# Fitting a nanobody to a surface of aromatic rings and acids

A site that mixes aromatic rings with acidic side chains poses a chemical problem: a binder must cover the nonpolar surface without stripping water from charges and leaving them unpartnered. Here the site belongs to an SH3 domain-containing protein from Pseudomonadota, and the binder is a nanobody. Nothing here comes from an experiment; structures and binding outcomes alike are computed.

Target sequence: MSLGEYLVTEPHVSEFPNPMQLEIGDRVRVVEKSQGPDWPNWYLCSVEGQASGYVPGQILDHGADGLATIRERYTNRELTVDAGEILNGIRKLNGWLWARRVSDGLTGWVPLSVVKESAGG

Starting nanobody: QVQLVESGGGLVQAGGSLRLSCTASGRTFSVYAMAWFRQAPGKERDRVSAIRLYTGTTWYHDSVKGRFTISRDNAKNTVYLQMNSLKPEDTAVYYCAAIGRPSLGVPENRVYWGQGTQVTVSS

Predicted structure:
């Protein structure tokens, strides 16, 4: 279900060109859990053949020896957005919004700290 | 890779004022907030004040509210801490910190630290 419209209140820049793409059942190595209150429940994961990236703990089935299995299809792709842009929210998770940018239809994560809900959503 | 250069510390009498500056260089586009911390001998490093660079939203520790003011000049990548009505209890090394925006990619340091500047408030 859509979460409605969000207004971008601060710019956010995606700094990595090759986001990870994970499928259900993929195995990953858990390198570290995120630290601090601004990073609830994210894990840095190493994936053979892809750049490492953060994965939400909700989709990890932790196993032995620092390995985990992925429960859901996932990408860490972020959107680069300017203040004033409109996004359609799809999912909130761990302080981030998975959203569709209205201007071009692209999807990706933005921090919740750079958006606010719009009236009329 | 964000580098911070602090200045403005020194010796001042109680009731006096000092203005600290901190200039950031490097990958400053990824920094979304800057803060001042202080550490007196034998004590933990405590956050004094912070500012979000885009919005200008500020935060102050209760012990400095009304006496200290944080401000920014984004064109210069610089933040300032104006310290008024200084007390001997404000004596500490003051550290500038730059706080990196959250990223879901390969992490950089999320907090970058300056080398610190001594502030000494005499009776």
């Amino acid at each position: 279900m859509s979460l409605g419209e969000y207004l971008v209140t601060e710019p956010h820049v995606s700094e990595f060109p090759n986001p990870m793409q994970l499928e259900i059942g993929d195995r990953v190595r858990v390198v570290e859990k995120s630290q601090g209150p601004d990073w609830p429940n994210w894990y840095l994961c190493s994936v053979e053949g892809q750049a490492s990236g953060y994965v939400p703990g909700q989709i990890l089935d932790h196993g032995a020896d620092g390995l985990a299995t992925i429960r859901e299809r996932y990408t860490n792709r972020e959107l680069t957005v300017d203040a004033g842009e409109i996004l359609n929210g799809i999912r909130k998770l761990n302080g981030w919004l998975w959203a569709r940018r209205v201007s071009d239809g692209l999807t990706g994560w933005v921090p919740l700290s750079v958006v606010k809900e719009s009236a009329g959503g | 890779q964000v580098q911070l250069v602090e200045s403005g510390g020194g010796l001042v009498q109680a009731g006096g004022s000092l203005r600290l500056s901190c200039t950031a260089s490097g990958r400053t586009f990824s920094v979304y907030a800057m803060a001042w911390f202080r550490q007196a001998p034998g004590k933990e490093r405590d956050r004094v004040s912070a500012i979000r660079l885009y919005t200008g939203t500020t935060w102050y520790h209760d012990s400095v509210k009304g006496r200290f003011t944080i401000s920014r000049d984004n064109a210069k990548n610089t933040v300032y801490l104006q310290m008024n009505s200084l007390k001997p209890e404000d004596t500490a090394v003051y550290y500038c910190a730059a706080i990196g925006r959250p990223s879901l990619g390969v992490p950089e340091n999320r907090v970058y630290w300056g080398q610190g500047t001594q502030v000494t408030v005499s009776s």

Numbering runs sequentially along each chain, without an antibody scheme. The nanobody's CDR3 loop starts out against the target's W39, W42, Y54, W96 and W109, while CDR1 reaches target E15 and CDR2 reaches target E10. Edited residues are always the binder's, and the partners they touch are the target's. Both chains have a Y54.

## CDR3 and the aromatic cluster

Step 1 makes the edits P102A and S103W. P102 rests on W39 and W96, while S103 only grazes the target. The result is expected to be a weaker binder. A102 keeps W39 but loses W96, and W103 lies against E15. Losing proline's rigidity or adding bulk could be responsible.

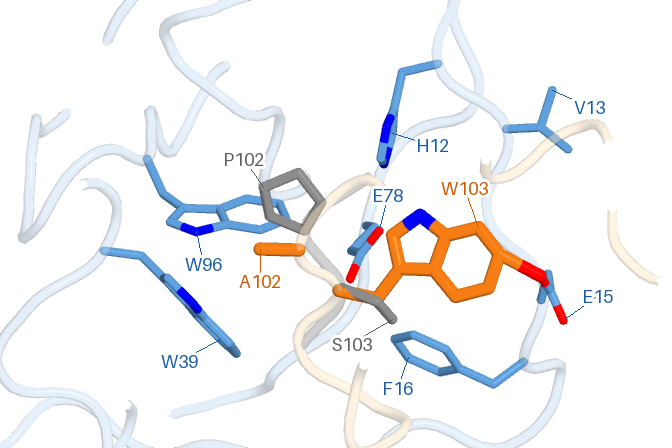
S103W and P102A near target E15, W39 and W96, with old side chains gray, new ones orange and target residues blue. Dashes in these pictures mark polar contacts in a single prediction; the description keeps to bonds found in a majority of the models.

Step 2 pairs R27P with L104S. R27 forms a salt bridge with E15. L104 nestles among all five aromatic residues, and its backbone hydrogen-bonds to target Y54, N76 and E78. The calculation strongly disfavors this pair and finds no reliable placement for the nanobody. Serine probably leaves the cluster unfilled, though removing R27's charge may also matter.

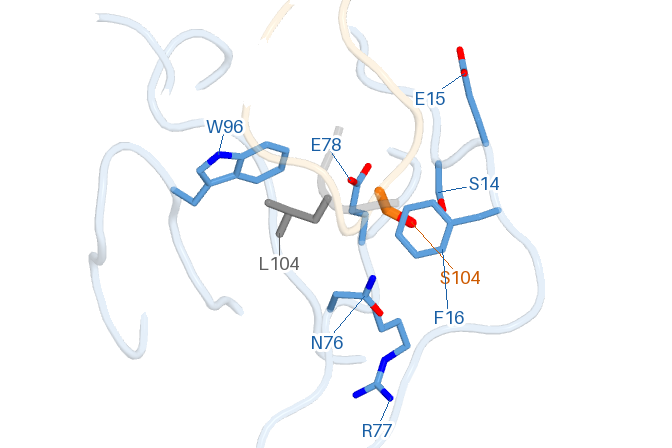
L104S laid onto the earlier design's pose, near target N76, E78 and W96.

Step 3 tries G105D and R110G. G105 skims F16, target Y54, N76 and E78, and R110 leans on W39. The edits are predicted to be very harmful, again leaving the bound position uncertain. Both make the loop more negative, which plausibly suits an acidic surface poorly.

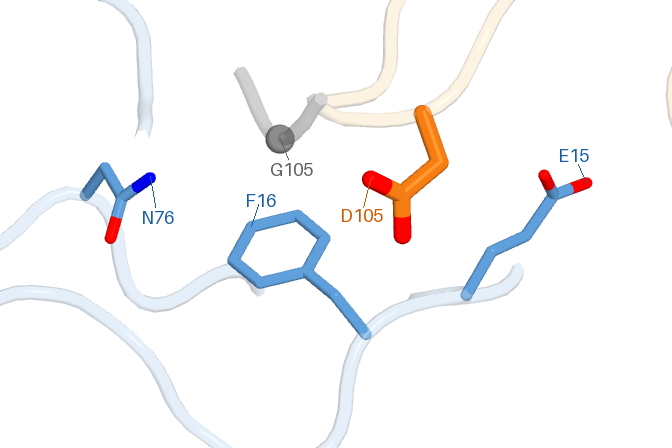
G105D overlaid on the earlier design's pose, with target E15, F16 and N76.

## Around the target's V13 and E15

Step 4 combines S30N and S103I, replacing serines that make only glancing contact, S30 with E15 and S103 with F16 and its surroundings. This variant is favored by the calculation and becomes the best design so far. N30 hydrogen-bonds to E15 and the V13 backbone, while I103 covers E15 and F16. Binder R101 also settles against P111 and V114, although some contacts, including R27's salt bridge, disappear. Asparagine's longer polar reach may help, but the edits cannot be separated here.

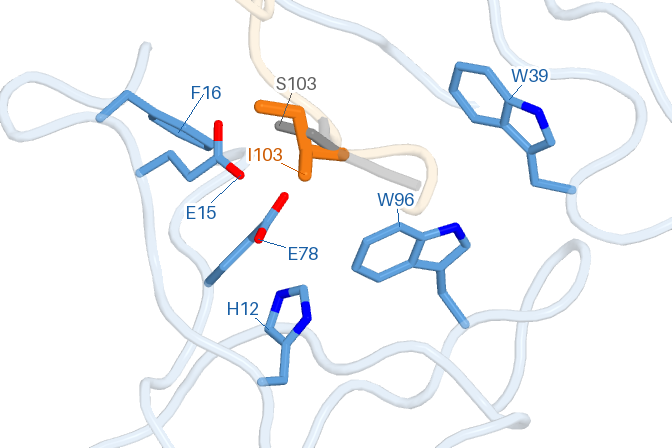
S103I beside target E15, F16 and W39.

Step 5 introduces G100R and restores serine with I103S. G100 has no lasting partner, whereas I103 touches E15 and F16. The change is predicted to be helpful, and both edits are carried forward with N30. R100 forms a salt bridge with E15 and R27 regains its own, although N30 loses its bond to that acid. The charge pairing seems to outweigh the packing given up at 103.

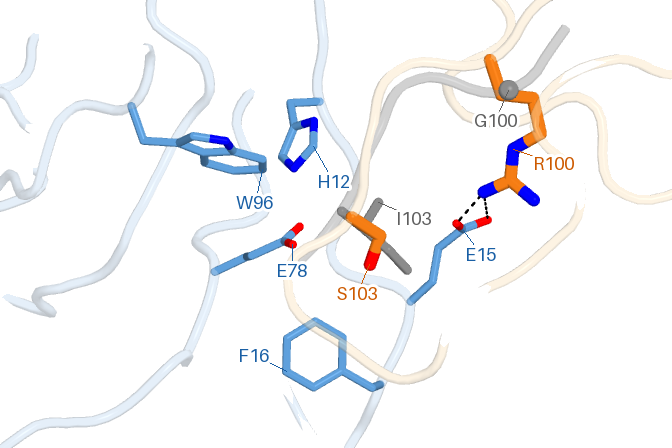
G100R and I103S with target H12, E15 and F16.

Step 6 brings F29R and E108R. F29 lies against V13, and E108 holds a negative charge close to E15. The outcome is expected to be a stronger binder, making this the best design so far. R29 keeps the V13 contact and adds a salt bridge with D82; R108 pairs with E15, and N30 recovers its bond there. Replacing repulsion with attraction is a likely contributor, as is arginine's ability to offer both a nonpolar stem and a charged tip.

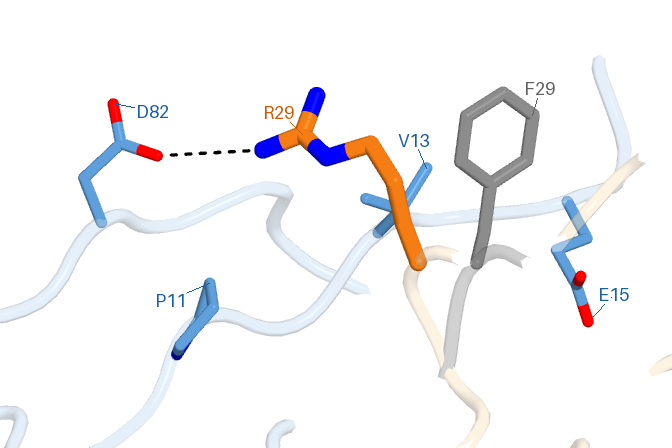
F29R near target V13 and D82.

Step 7 tests N30S and R108K, where N30 engages V13 and E15 and R108 pairs with E15. A much weaker binder is expected, so neither edit stays. S30 still bonds to E15 but loses V13, K108 finds no stable partner, and binder R101 loses a hydrogen bond to the P11 backbone while gaining one to S113. Keeping polarity and charge is apparently insufficient when reach and shape change.

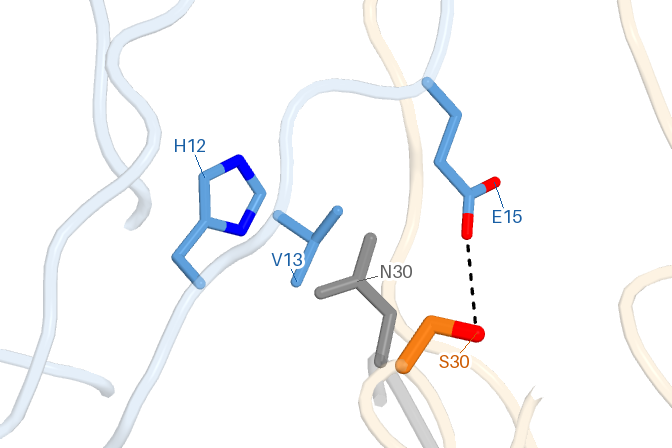
N30S beside target H12, V13 and E15.

## The CDR3 tip and the CDR2 edge

In step 8 the edits are L104F and P107A. L104 fills the aromatic cluster, and P107 rests on the target's L44 and Y54. The pair is heavily disfavored by the calculation. F104 keeps the backbone hydrogen bonds but no longer packs against target Y54, and A107 makes only faint contact. A flat ring may fit less well than leucine, or the loop may need proline's support.

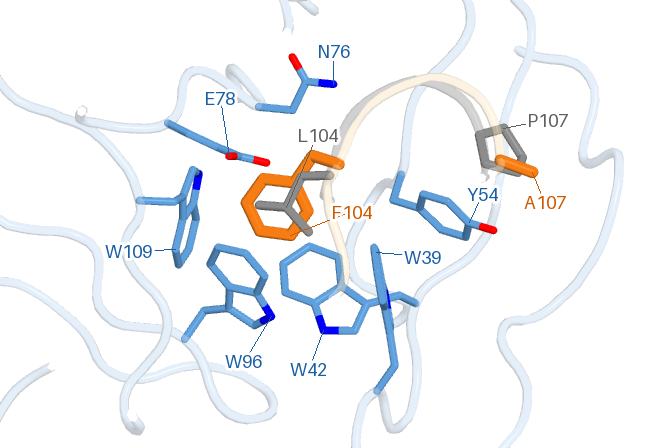
L104F and P107A among target W39, W42, Y54, W96 and W109.

Step 9 joins R29Q to G105R. R29 touches V13 and pairs with D82, while G105 lightly brushes the surface around F16. These edits are predicted to be harmful. Q29 retains V13 without the salt bridge, R105 leans on F16, and binder R108 parts from E15. The new packing probably fails to repay the lost charge pairs.

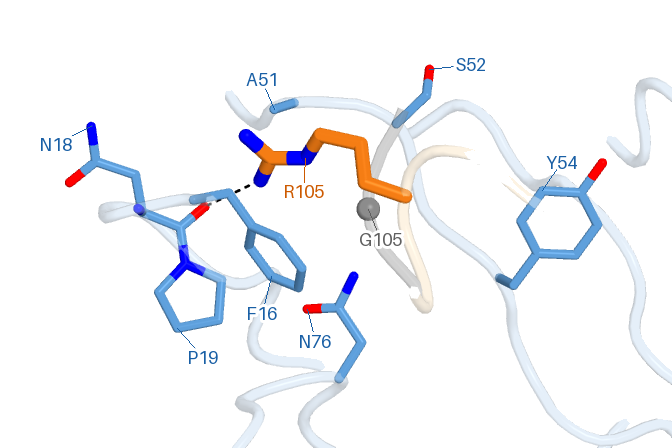
G105R near target F16, S52 and Y54.

Step 10 makes T55S, at a residue that just reaches E10, and L104I, within the aromatic cluster. Predicted binding is about the same, and the best design so far is retained. I104 preserves leucine's aromatic contacts and backbone bonds, suggesting that a similarly sized aliphatic group fits. Elsewhere, binder R52 loses E10, while P102 gains D38 and S103 bonds to E78.

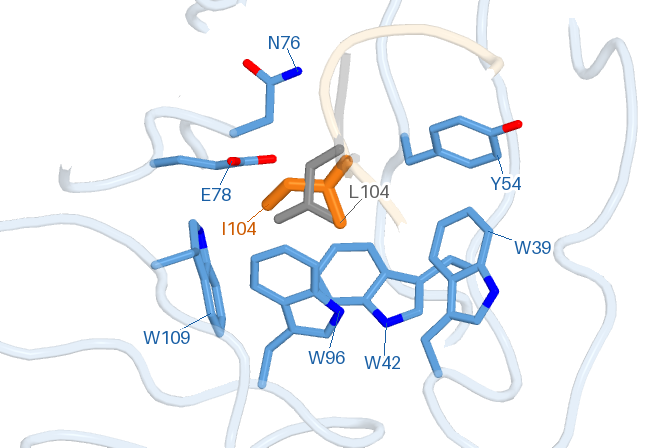
L104I surrounded by target W39, W42, Y54, W96 and W109.

Step 11 repeats L104I in the cluster, now with T57A, at a threonine lacking any regular partner. The combination is predicted to be harmless, but brings no gain and is not kept. I104 sits as before, and A57 remains unengaged. The R52–E10 and N30–E15 links lapse, so they may be dispensable or offset by the same new CDR3 contacts.

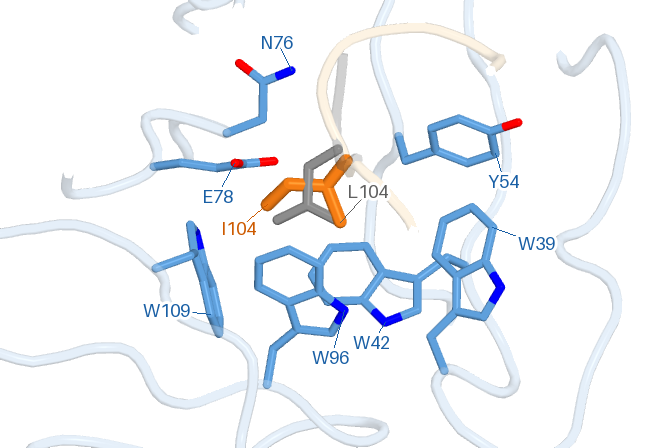
L104I with the target's aromatic cluster, N76 and E78.

Step 12 edits CDR2 with R52L and Y54G. R52 pairs with E10, and binder Y54 covers E10 and P11. This variant is expected to be a far weaker binder. Both positions largely let go of the target. Since the R52 salt bridge disappears without a net penalty in steps 10 and 11, suspicion falls on the missing ring, though neither edit is tested alone.

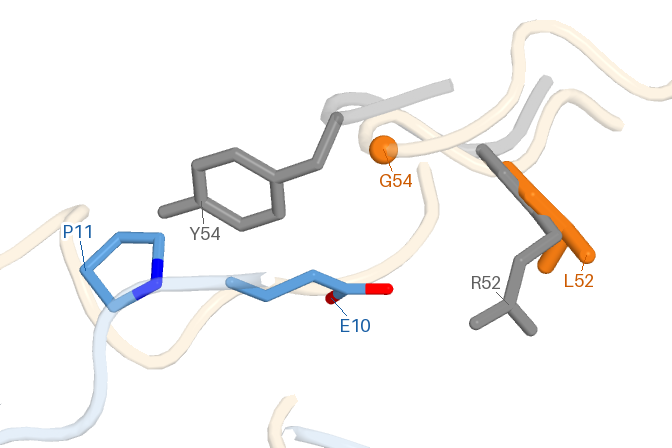
R52L and Y54G opposite target E10 and P11.

Step 13 applies S103F and L104W to the lightly touching serine and the leucine within the cluster. The calculation disfavors them sharply, and no dependable bound arrangement emerges. Crowding by adjacent large rings is plausible, but there are no contacts to confirm it.

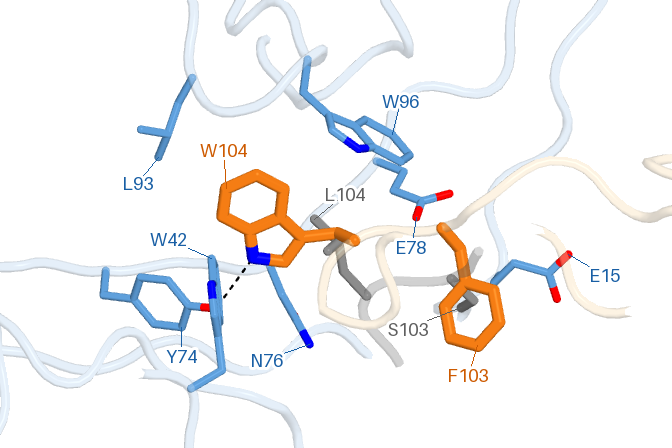
S103F and L104W near target E15, W42, E78 and W96.

## The acidic rim

Step 14 combines N30S and T57A. N30 bonds to V13 and E15, whereas T57 has no consistent contact. The expected result is a weaker binder. As in step 7, S30 loses V13 and binder R101 loses the P11 backbone. Because T57A appears tolerated in step 11, the shorter side chain at 30 is the likelier cause.

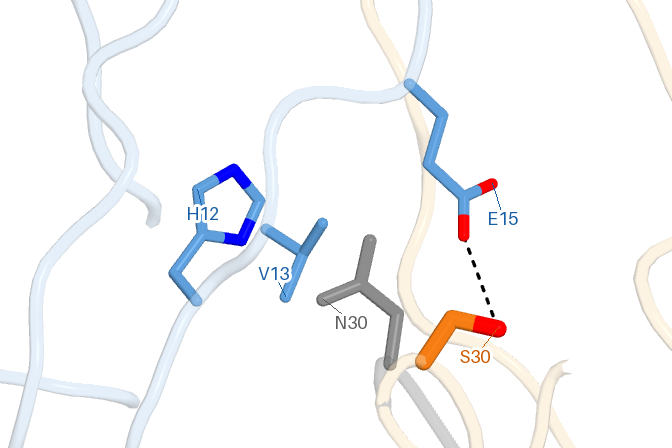
N30S shown against target H12, V13 and E15.

Step 15 tries N30D, at that same link to V13 and E15, with P102R, where proline rests on W39. Together they are predicted to be very harmful. D30 loses the hydrogen bonds and puts a negative charge beside E15. R102 keeps W39 and pairs with D38, but binder R110 loses its own bridge to D38. The new bridge thus looks like a mere exchange, with repulsion added at 30.

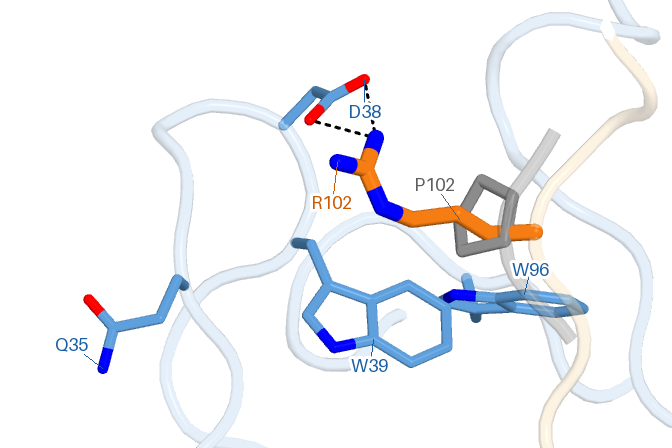
P102R beside target D38, W39 and W96.

Step 16 couples N30D with S103Y, replacing the asparagine at V13 and E15 and the serine that grazes F16. The calculation strongly disfavors this variant. Y103 lies against F16, D30 again faces E15, and binder R101 leaves P111. Aspartate resembles asparagine in shape but lacks its hydrogen-bond donor, which may explain part of the penalty.

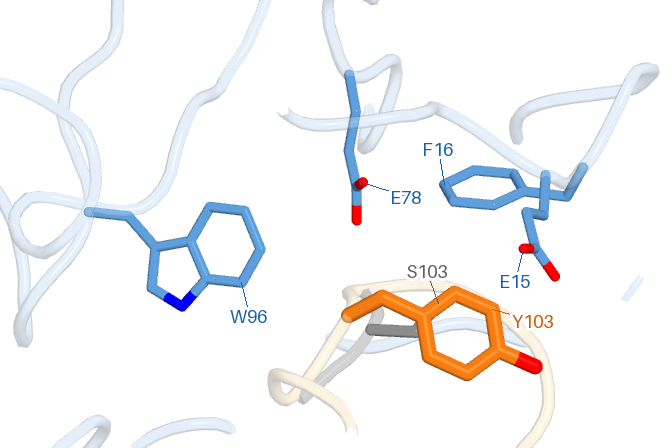
S103Y near target E15, F16 and E78.

Step 17 makes Y54R and R108K. Binder Y54 spans E10 and P11, and R108 pairs with E15. The design is expected to bind much more weakly. R54 touches E10 without forming a salt bridge and loses P11, while K108 again fails to engage. A positive charge near an acid seems to need suitable geometry to be useful.

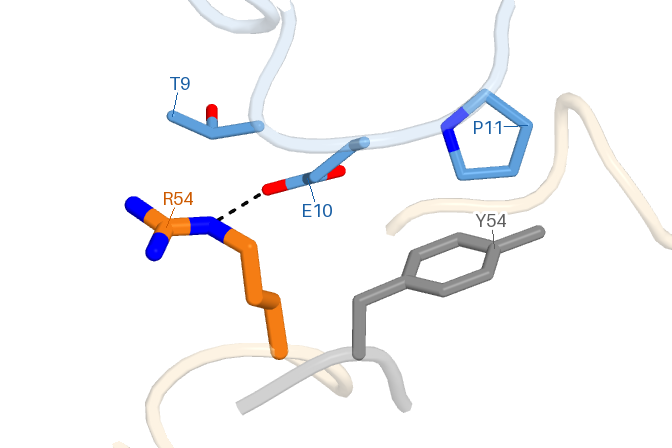
Binder Y54R with target T9, E10 and P11.

Step 18 tries Y54W and R108Y at those same contacts with E10, P11 and E15. These edits are predicted to be harmful, though less so than the preceding pair. W54 preserves both of tyrosine's contacts, but Y108 scarcely reaches E15. The lost salt bridge is the more evident explanation, although a cost from tryptophan cannot be excluded.

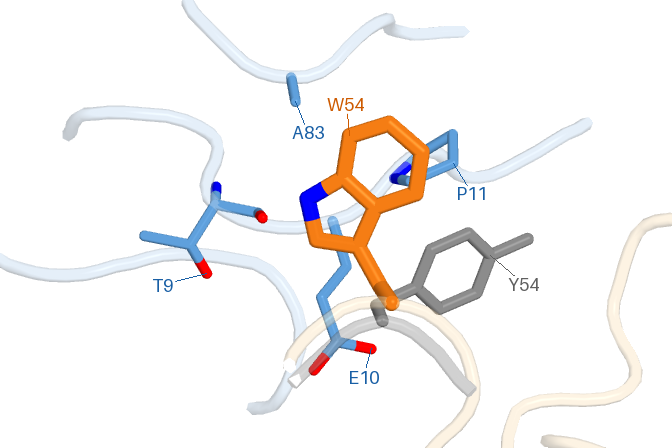
Binder Y54W with target E10, P11 and A83.

## The interface as a whole

The best design overall comes from step 6. It carries F29R, S30N, G100R and E108R, and is expected to be a far stronger binder than the starting nanobody, with a confidently modelled interface.

Final sequence: QVQLVESGGGLVQAGGSLRLSCTASGRTRNVYAMAWFRQAPGKERDRVSAIRLYTGTTWYHDSVKGRFTISRDNAKNTVYLQMNSLKPEDTAVYYCAAIRRPSLGVPRNRVYWGQGTQVTVSS

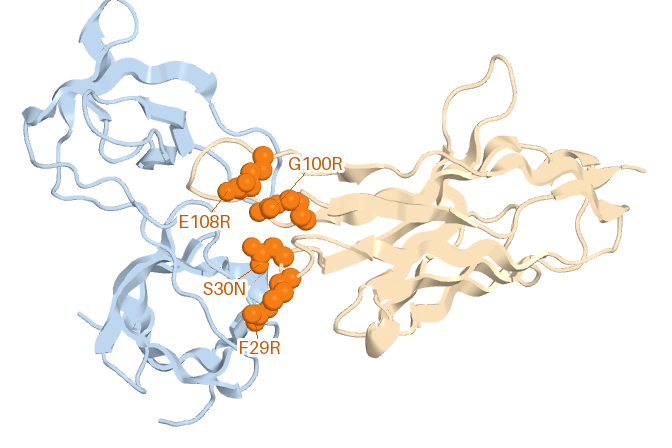
The final complex, with the target pale blue, the binder pale orange and side chains that differ from the start as orange spheres.

The predictions favor a compact nonpolar core surrounded by well-placed polar groups. In the core, binder position 104 suits leucine or isoleucine, with P102 and P107 covering nearby target rings and small residues at 103 and 105. At the edge, a ring at binder 54 covers target E10 and P11, and N30 reaches the V13 backbone. Arginines meet the target's acids: R27, R100 and R108 at E15, R29 at D82, R52 and R101 at E10, and R110 at D38.

The calculation disfavors designs with serine or an aromatic ring at 104, large rings at 103, aspartate at 30 or 105, serine at 30, or no ring at binder 54. Even lysine appears a poor substitute for arginine at 108. Because the edits all come in pairs, these preferences are inferences, firmest where the same loss of contact recurs with different accompanying edits.